Side-chain changes in a minibinder against an Enterococcus raffinosus protein

The starting design was a 63-residue minibinder that laid two helices against its target, a DUF3788 domain-containing protein from Enterococcus raffinosus. Nothing was measured: the structures and all effects on binding were computed predictions.

Target sequence: MGNKWDKMNKASVPELSTITEWVNDELWNDLLAYMDTTYKARISIDYSGCGMAPGWNVKFKKAGKSLCTLYPQEGWFVALVVIGQKEKSEMEETLWTFTEYTQNLYRQTKEGMGQRWLMFEVRNAEILEDVKRGMLLRRKVS

Starting design: DNELKGFLSALEDALIDFIDLNEDKIEEIEKASKNGEEASKLAKKLKEDLIERIKFFLDWYFQ

The predicted pose of the binder on its target:
Amino acid sequence: MGNKWDKMNKASVPELSTITEWVNDELWNDLLAYMDTTYKARISIDYSGCGMAPGWNVKFKKAGKSLCTLYPQEGWFVALVVIGQKEKSEMEETLWTFTEYTQNLYRQTKEGMGQRWLMFEVRNAEILEDVKRGMLLRRKVS
Amino acid sequence: DNELKGFLSALEDALIDFIDLNEDKIEEIEKASKNGEEASKLAKKLKEDLIERIKFFLDWYFQ
């Protein structure tokens, strides 16, 4: 344990580098680089009081719209990607090409107000690729 | 207070998503503006949808 960061310390806004060292995960590094290279996304570090996902998180935005939210953990992370009404048909038409993990996640995530809030537990590169694909459905790269 | 800021940031995201989803309805209201009854009916429906979206967000955030 080289880095003892307290994710729950709402009084102190962390630096992205502090979070990154604490997560200590090459998939996290890959996603950060992907978000910068592909979208030039703006980063926001917010404290969540949400009971499902408490603590500091890393949000990526482009043109005012959230692309994904990362919830750091020790050695891994959760990525939130929203699949809305505009993306639903394409997502469902291509769902069979996603990993079995993502197919189950999609089916088990309840739709609310026309949206699914997909909480990907990113534990391997195949799941990370599905996260990237989900974001691409939500915001096409020109 | 960072907890309050985080809540407001999450609420803002939800509202931006709602606006994006309802761009067509908003345009429809603008086009109907010369017909006051039609515009009012469309706006009432949009208001009802917004209230439900906010309720959904609050239920999710504070569950």

Helix 1 made mostly polar contacts, running from the target's K10, past strand residues K59 and K61, to K65, K86 and R138. Helix 2 rested its aromatic side chains on target loops around C50 and M113 and on the target's W117. Each mutant was compared with the parent sequence, meaning the best design up to that point.

The first mutant combined D17M and L21A in helix 1, where D17 had formed a salt bridge with target R138 and L21 had rested on target Q85. Predicted binding was essentially unchanged, and the parent sequence stayed. M17 lay against target V82 and W117, while A21 found no lasting partner. New nonpolar packing may have offset the missing contacts.

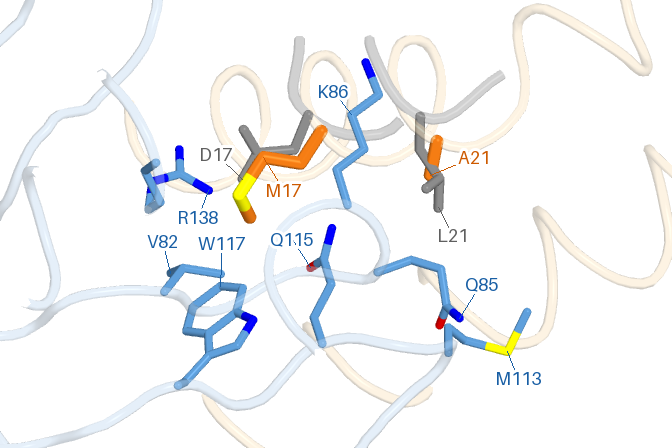
D17M and L21A near target V82, Q85, W117 and R138, with old side chains gray, new ones orange and target residues blue. Dashes in these pictures mark polar contacts in a single prediction; only those that persist from model to model count as bonds in the text.

A10E came together with Y61K. A10 had only grazed target K59, while Y61, in helix 2, had packed on target G49 and C50 and hydrogen-bonded to the G49 backbone. The result was a predicted loss. E10 made only glancing contacts, and the new lysine kept C50 but bonded to target S48 instead. Losing a flat ring against the glycine loop was a plausible cost, though neither change was tried alone.

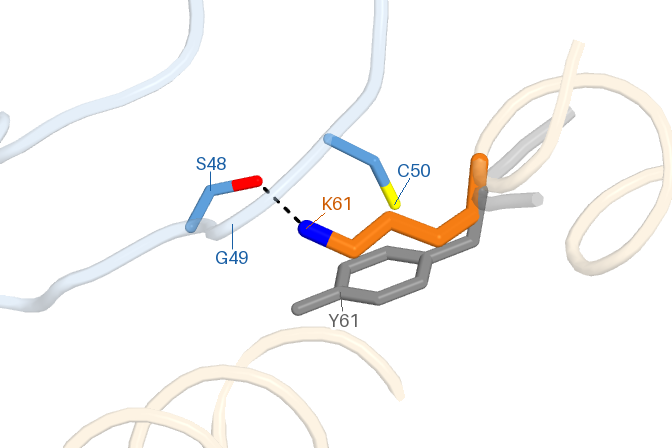
Y61K beside target S48, G49 and C50.

The next mutant carried D13E and D49A. D13 had bridged target K59 and K61, and the binder's D49, in helix 2, had brushed target M113. A predicted loss followed. The mutant could not be placed reliably on the target, so no contacts explained it.

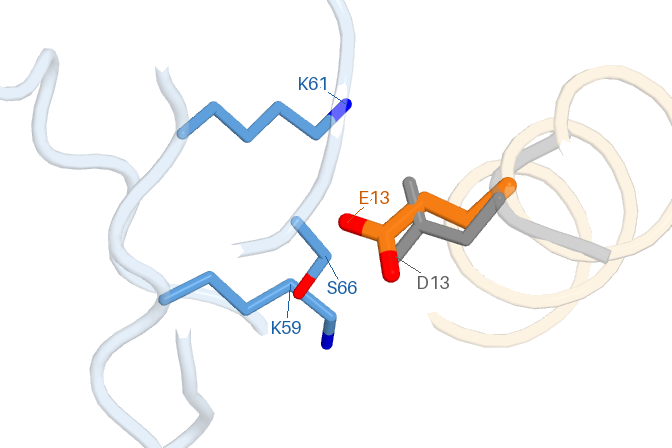
D13E with target K59, K61 and S66.

E3Q, D17Q and Q63K altered three separate sites. E3 had paired with target K10 and packed on target Y47 and G49, D17 had paired with target R138, and the terminal Q63 had touched target M52. The predicted loss was large, and the complex was too uncertain to read. Removing two acids and adding a base may have suited this lysine- and arginine-rich surface poorly.

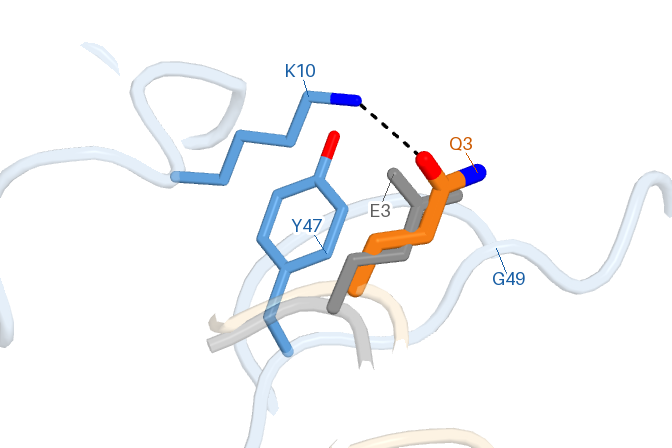
E3Q with target K10, Y47 and G49.

L21E replaced the helix 1 leucine that had leaned on target Q85. This single change brought a large predicted gain and became the parent sequence. E21 formed a salt bridge with target R138 and a hydrogen bond with target Q115, despite lying near the like charge of target E87. The binder's D20 and E23 also gained bridges to target R139 and K65, respectively. A carboxylate probably used these polar surroundings as leucine could not.

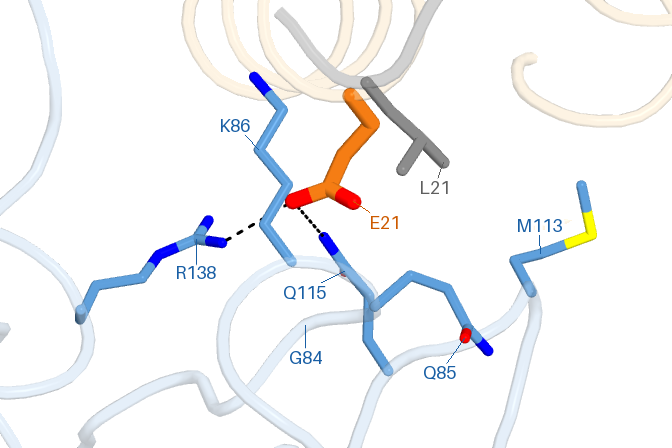
L21E among target Q85, K86, Q115 and R138.

At the start of helix 1, N2M exchanged an asparagine that had hydrogen-bonded to the backbone of target K10 and packed on target W56. It produced a predicted loss. M2 touched target K10, V13 and W56, but its side chain could not donate a hydrogen bond, and the extra packing apparently did not compensate.

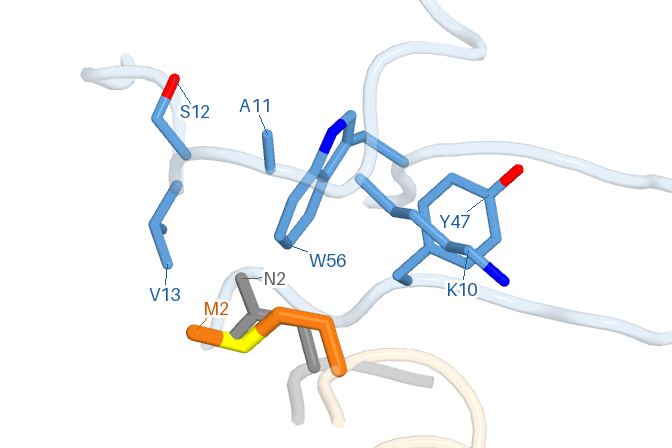
N2M near target K10, V13 and W56.

E21D shortened the acid that had reached target Q115 and R138, and K47G removed a helix 2 side chain with no stable target contact. Together they gave a predicted loss. D21 kept both partners, but the binder's D20 lost its bridge to target K86. The shorter acid may have shifted the helix, or glycine, which favors helices poorly, may have loosened the fold.

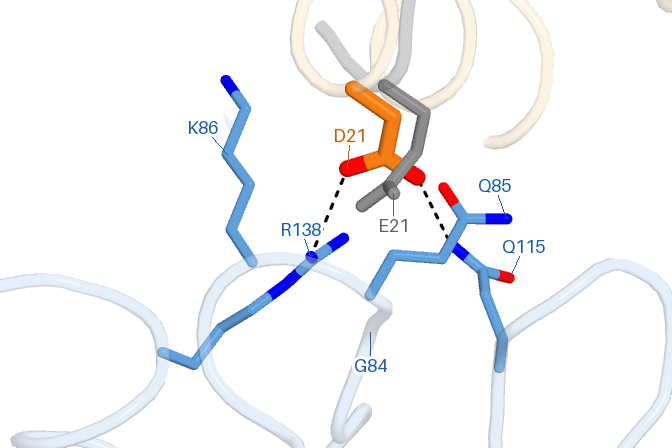
E21D with target K86, Q115 and R138.

E3S and E52Q neutralized the binder acids that had bridged target K10 and packed on target M113, respectively. The outcome was a predicted loss. Q52 still met M113, whereas S3 made only a hydrogen bond to K10, without the packing on target Y47 and G49. Bridges from the binder's D20, E21 and E23 also vanished, suggesting that helix 1 sat differently.

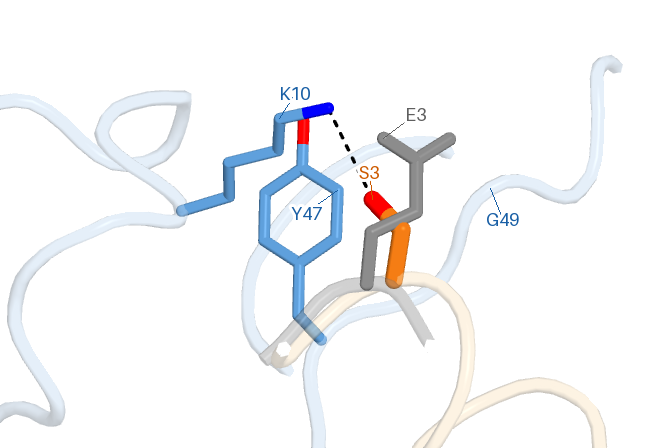
E3S beside target K10, Y47 and G49.

D17E added one methylene to the aspartate that now contacted both target Q115 and R138. This mutant showed a predicted loss. E17 kept R138 but dropped Q115, and the same bridges from D20, E21 and E23 disappeared. The longer acid probably disturbed its neighbors, so keeping the charge was not enough.

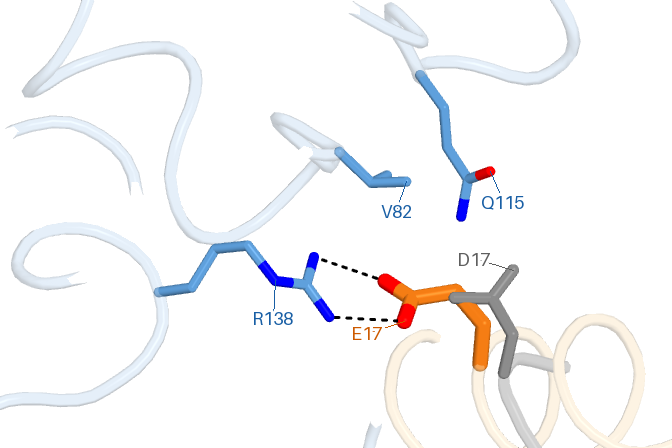
D17E near target V82, Q115 and R138.

D17Q put a neutral amide in place of that aspartate between target Q115 and R138. Here too there was a predicted loss. Q17 only skimmed target V82, Q115 and R138, and the three neighboring bridges again broke. Glutamine seemed to offer neither the charge pairing of aspartate nor the nonpolar packing seen with methionine.

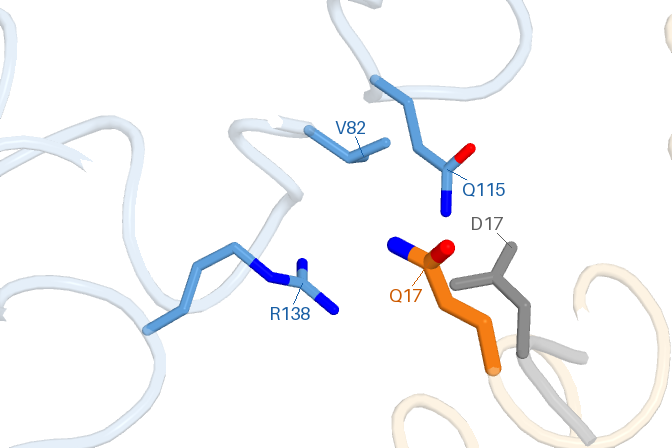
D17Q near target V82, Q115 and R138.

N2Q, D17N and E21D were each chemically modest. N2 had held target K10 and W56, while D17 and E21 had shared target Q115 and R138. Their combination caused a large predicted loss. Q2 lacked the backbone hydrogen bond, N17 made hydrogen bonds to target R138 and R139 in place of a salt bridge, and D21 kept its partners. The binder's R53 and F56 also left target M113. Several small mismatches may have added up.

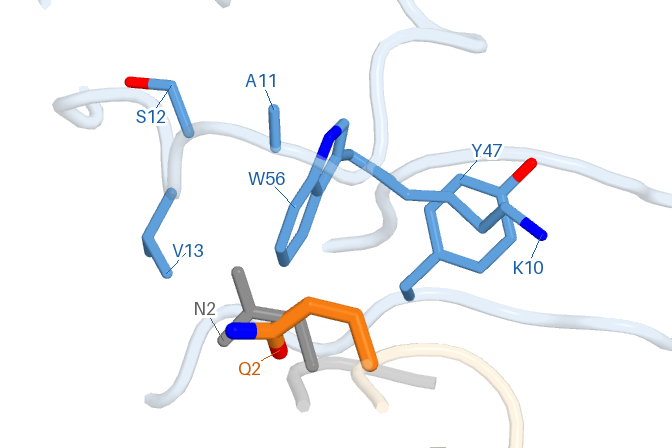
N2Q near target K10, V13 and W56.

D20E, E21K and E23L rewrote an acidic cluster on helix 1. D20 had bridged target K65, K86 and R139, E21 target R138, and E23 target K65 and K86. A large predicted loss resulted, with no dependable binding geometry. Reversing one charge and deleting another beside so many basic residues was the likely cause.

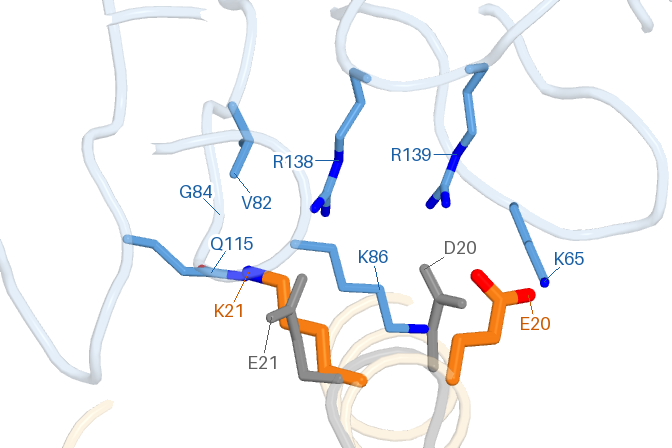
D20E and E21K, with the mutant overlaid on the earlier design's pose, near target K65, K86, R138 and R139.

A10D was paired with W60V. A10 had scarcely reached target K59, and W60, in helix 2, had packed on target C50 and W117. The pair yielded a predicted gain and was carried forward. D10 bridged K59, although it lay close to target D46, while V60 only grazed target C50 and M52. The new bridge, which E10 had not formed, may have outweighed the lost packing, but the changes were not separated.

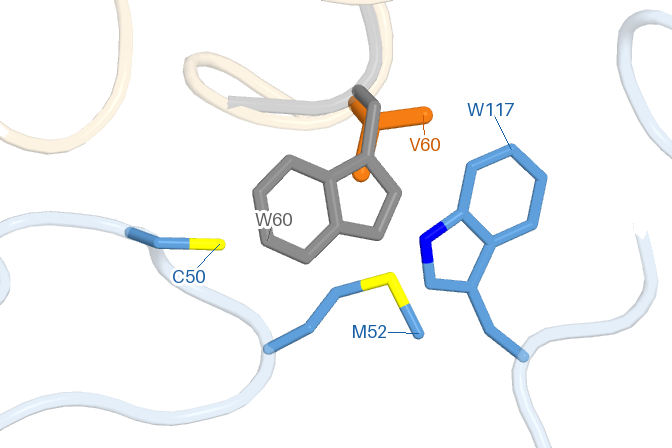
W60V with target C50, M52 and W117.

E38L changed a binder loop residue with no persistent target contact, and R53Q a helix 2 residue that had packed on target M113. This was a predicted loss. L38 made no lasting contact either, Q53 stayed on M113, and the binder's E23 lost target K65. These small differences did not clearly explain the result.

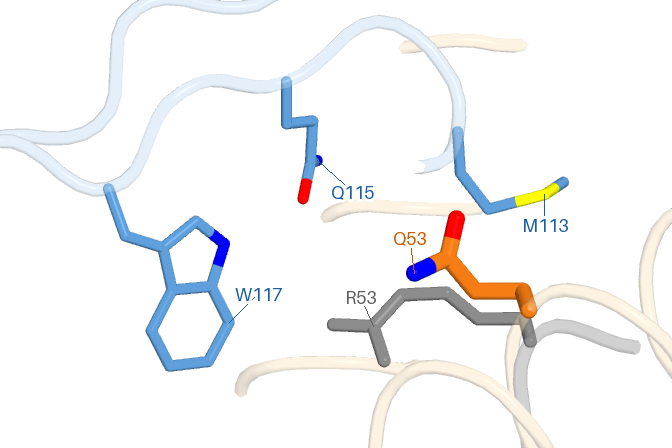
R53Q near target M113, Q115 and W117.

D13N kept the size of the aspartate between target K59 and K61 but removed its charge. It led to a predicted loss. One hydrogen bond to K61 replaced two salt bridges, and the binder's S9 lost its hydrogen bond to K59. The lysine pair evidently favored a negative partner.

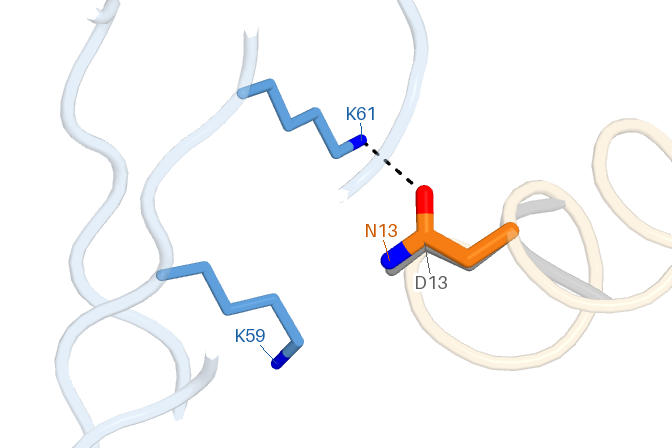
D13N with target K59 and K61.

S33A, R53Q and V60W came next. S33, in helix 1, had made no stable target contact, R53 had rested on target M113, and V60 had brushed target C50 and M52. With a predicted gain, this mutant became the parent sequence. The restored tryptophan packed on target C50, L80, W117 and M119, and Q53 added a hydrogen bond to target Q115. A33 had no steady partner. Filling the hydrophobic patch was a likely contribution, though no change was isolated and R53Q had also appeared in a predicted loss.

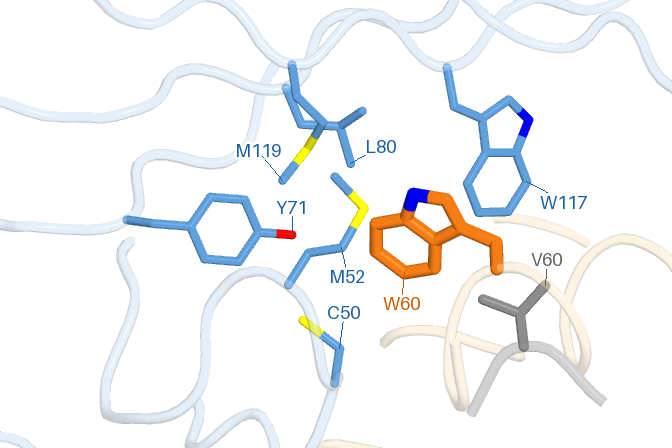
V60W among target C50, L80, W117 and M119.

E21L, D49E and Y61W touched both helices. E21 had by now hydrogen-bonded to target Q85 and Q115, D49 had packed on target M113, and Y61 had lain along target G49 to G51. The mutant suffered a large predicted loss. L21 only packed on target Q85 and K86, E49 hardly reached M113, and W61 stayed on the loop without tyrosine's hydrogen bond to G49. Since E21L reversed an earlier large predicted gain, it probably accounted for much of the loss.

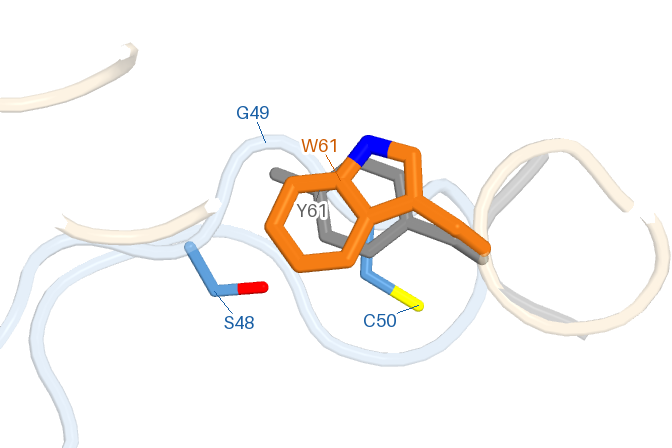
Y61W beside target S48, G49 and C50.

The best design overall carried A10D, L21E, S33A and R53Q, with tryptophan back at position 60. It showed a large predicted gain over the start and a confidently modelled interface.

Final design: DNELKGFLSDLEDALIDFIDENEDKIEEIEKAAKNGEEASKLAKKLKEDLIEQIKFFLDWYFQ

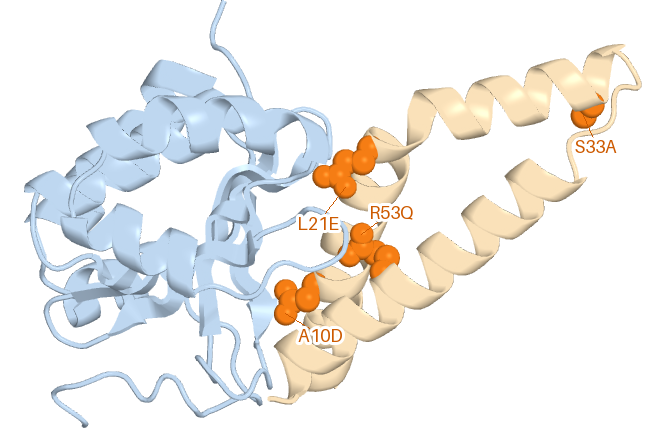
The final complex, with the target pale blue, the binder pale orange and side chains that differ from the start as orange spheres.

The predictions favored an acidic helix 1 with side chains of particular lengths. Single changes supported glutamate at binder position 21 near target Q85 and Q115, aspartate at 17 facing target R138, aspartate at 13 between target K59 and K61, and asparagine at 2 against the target K10 backbone. Less directly, they favored the binder's E3, D10 and D20, each paired with target lysines.

On helix 2, the favored design placed tryptophan at 60 on the patch around target W117, flanked by F56 and F57, with tyrosine at 61 on the target's G49 loop and glutamine at 53 beside target M113 and Q115. That evidence came from combined changes or contacts alone and was weaker. The predictions argued against neutralizing or reversing the helix 1 acids without compensating packing, giving up hydrogen bonds to the target backbone, and treating aspartate and glutamate as interchangeable.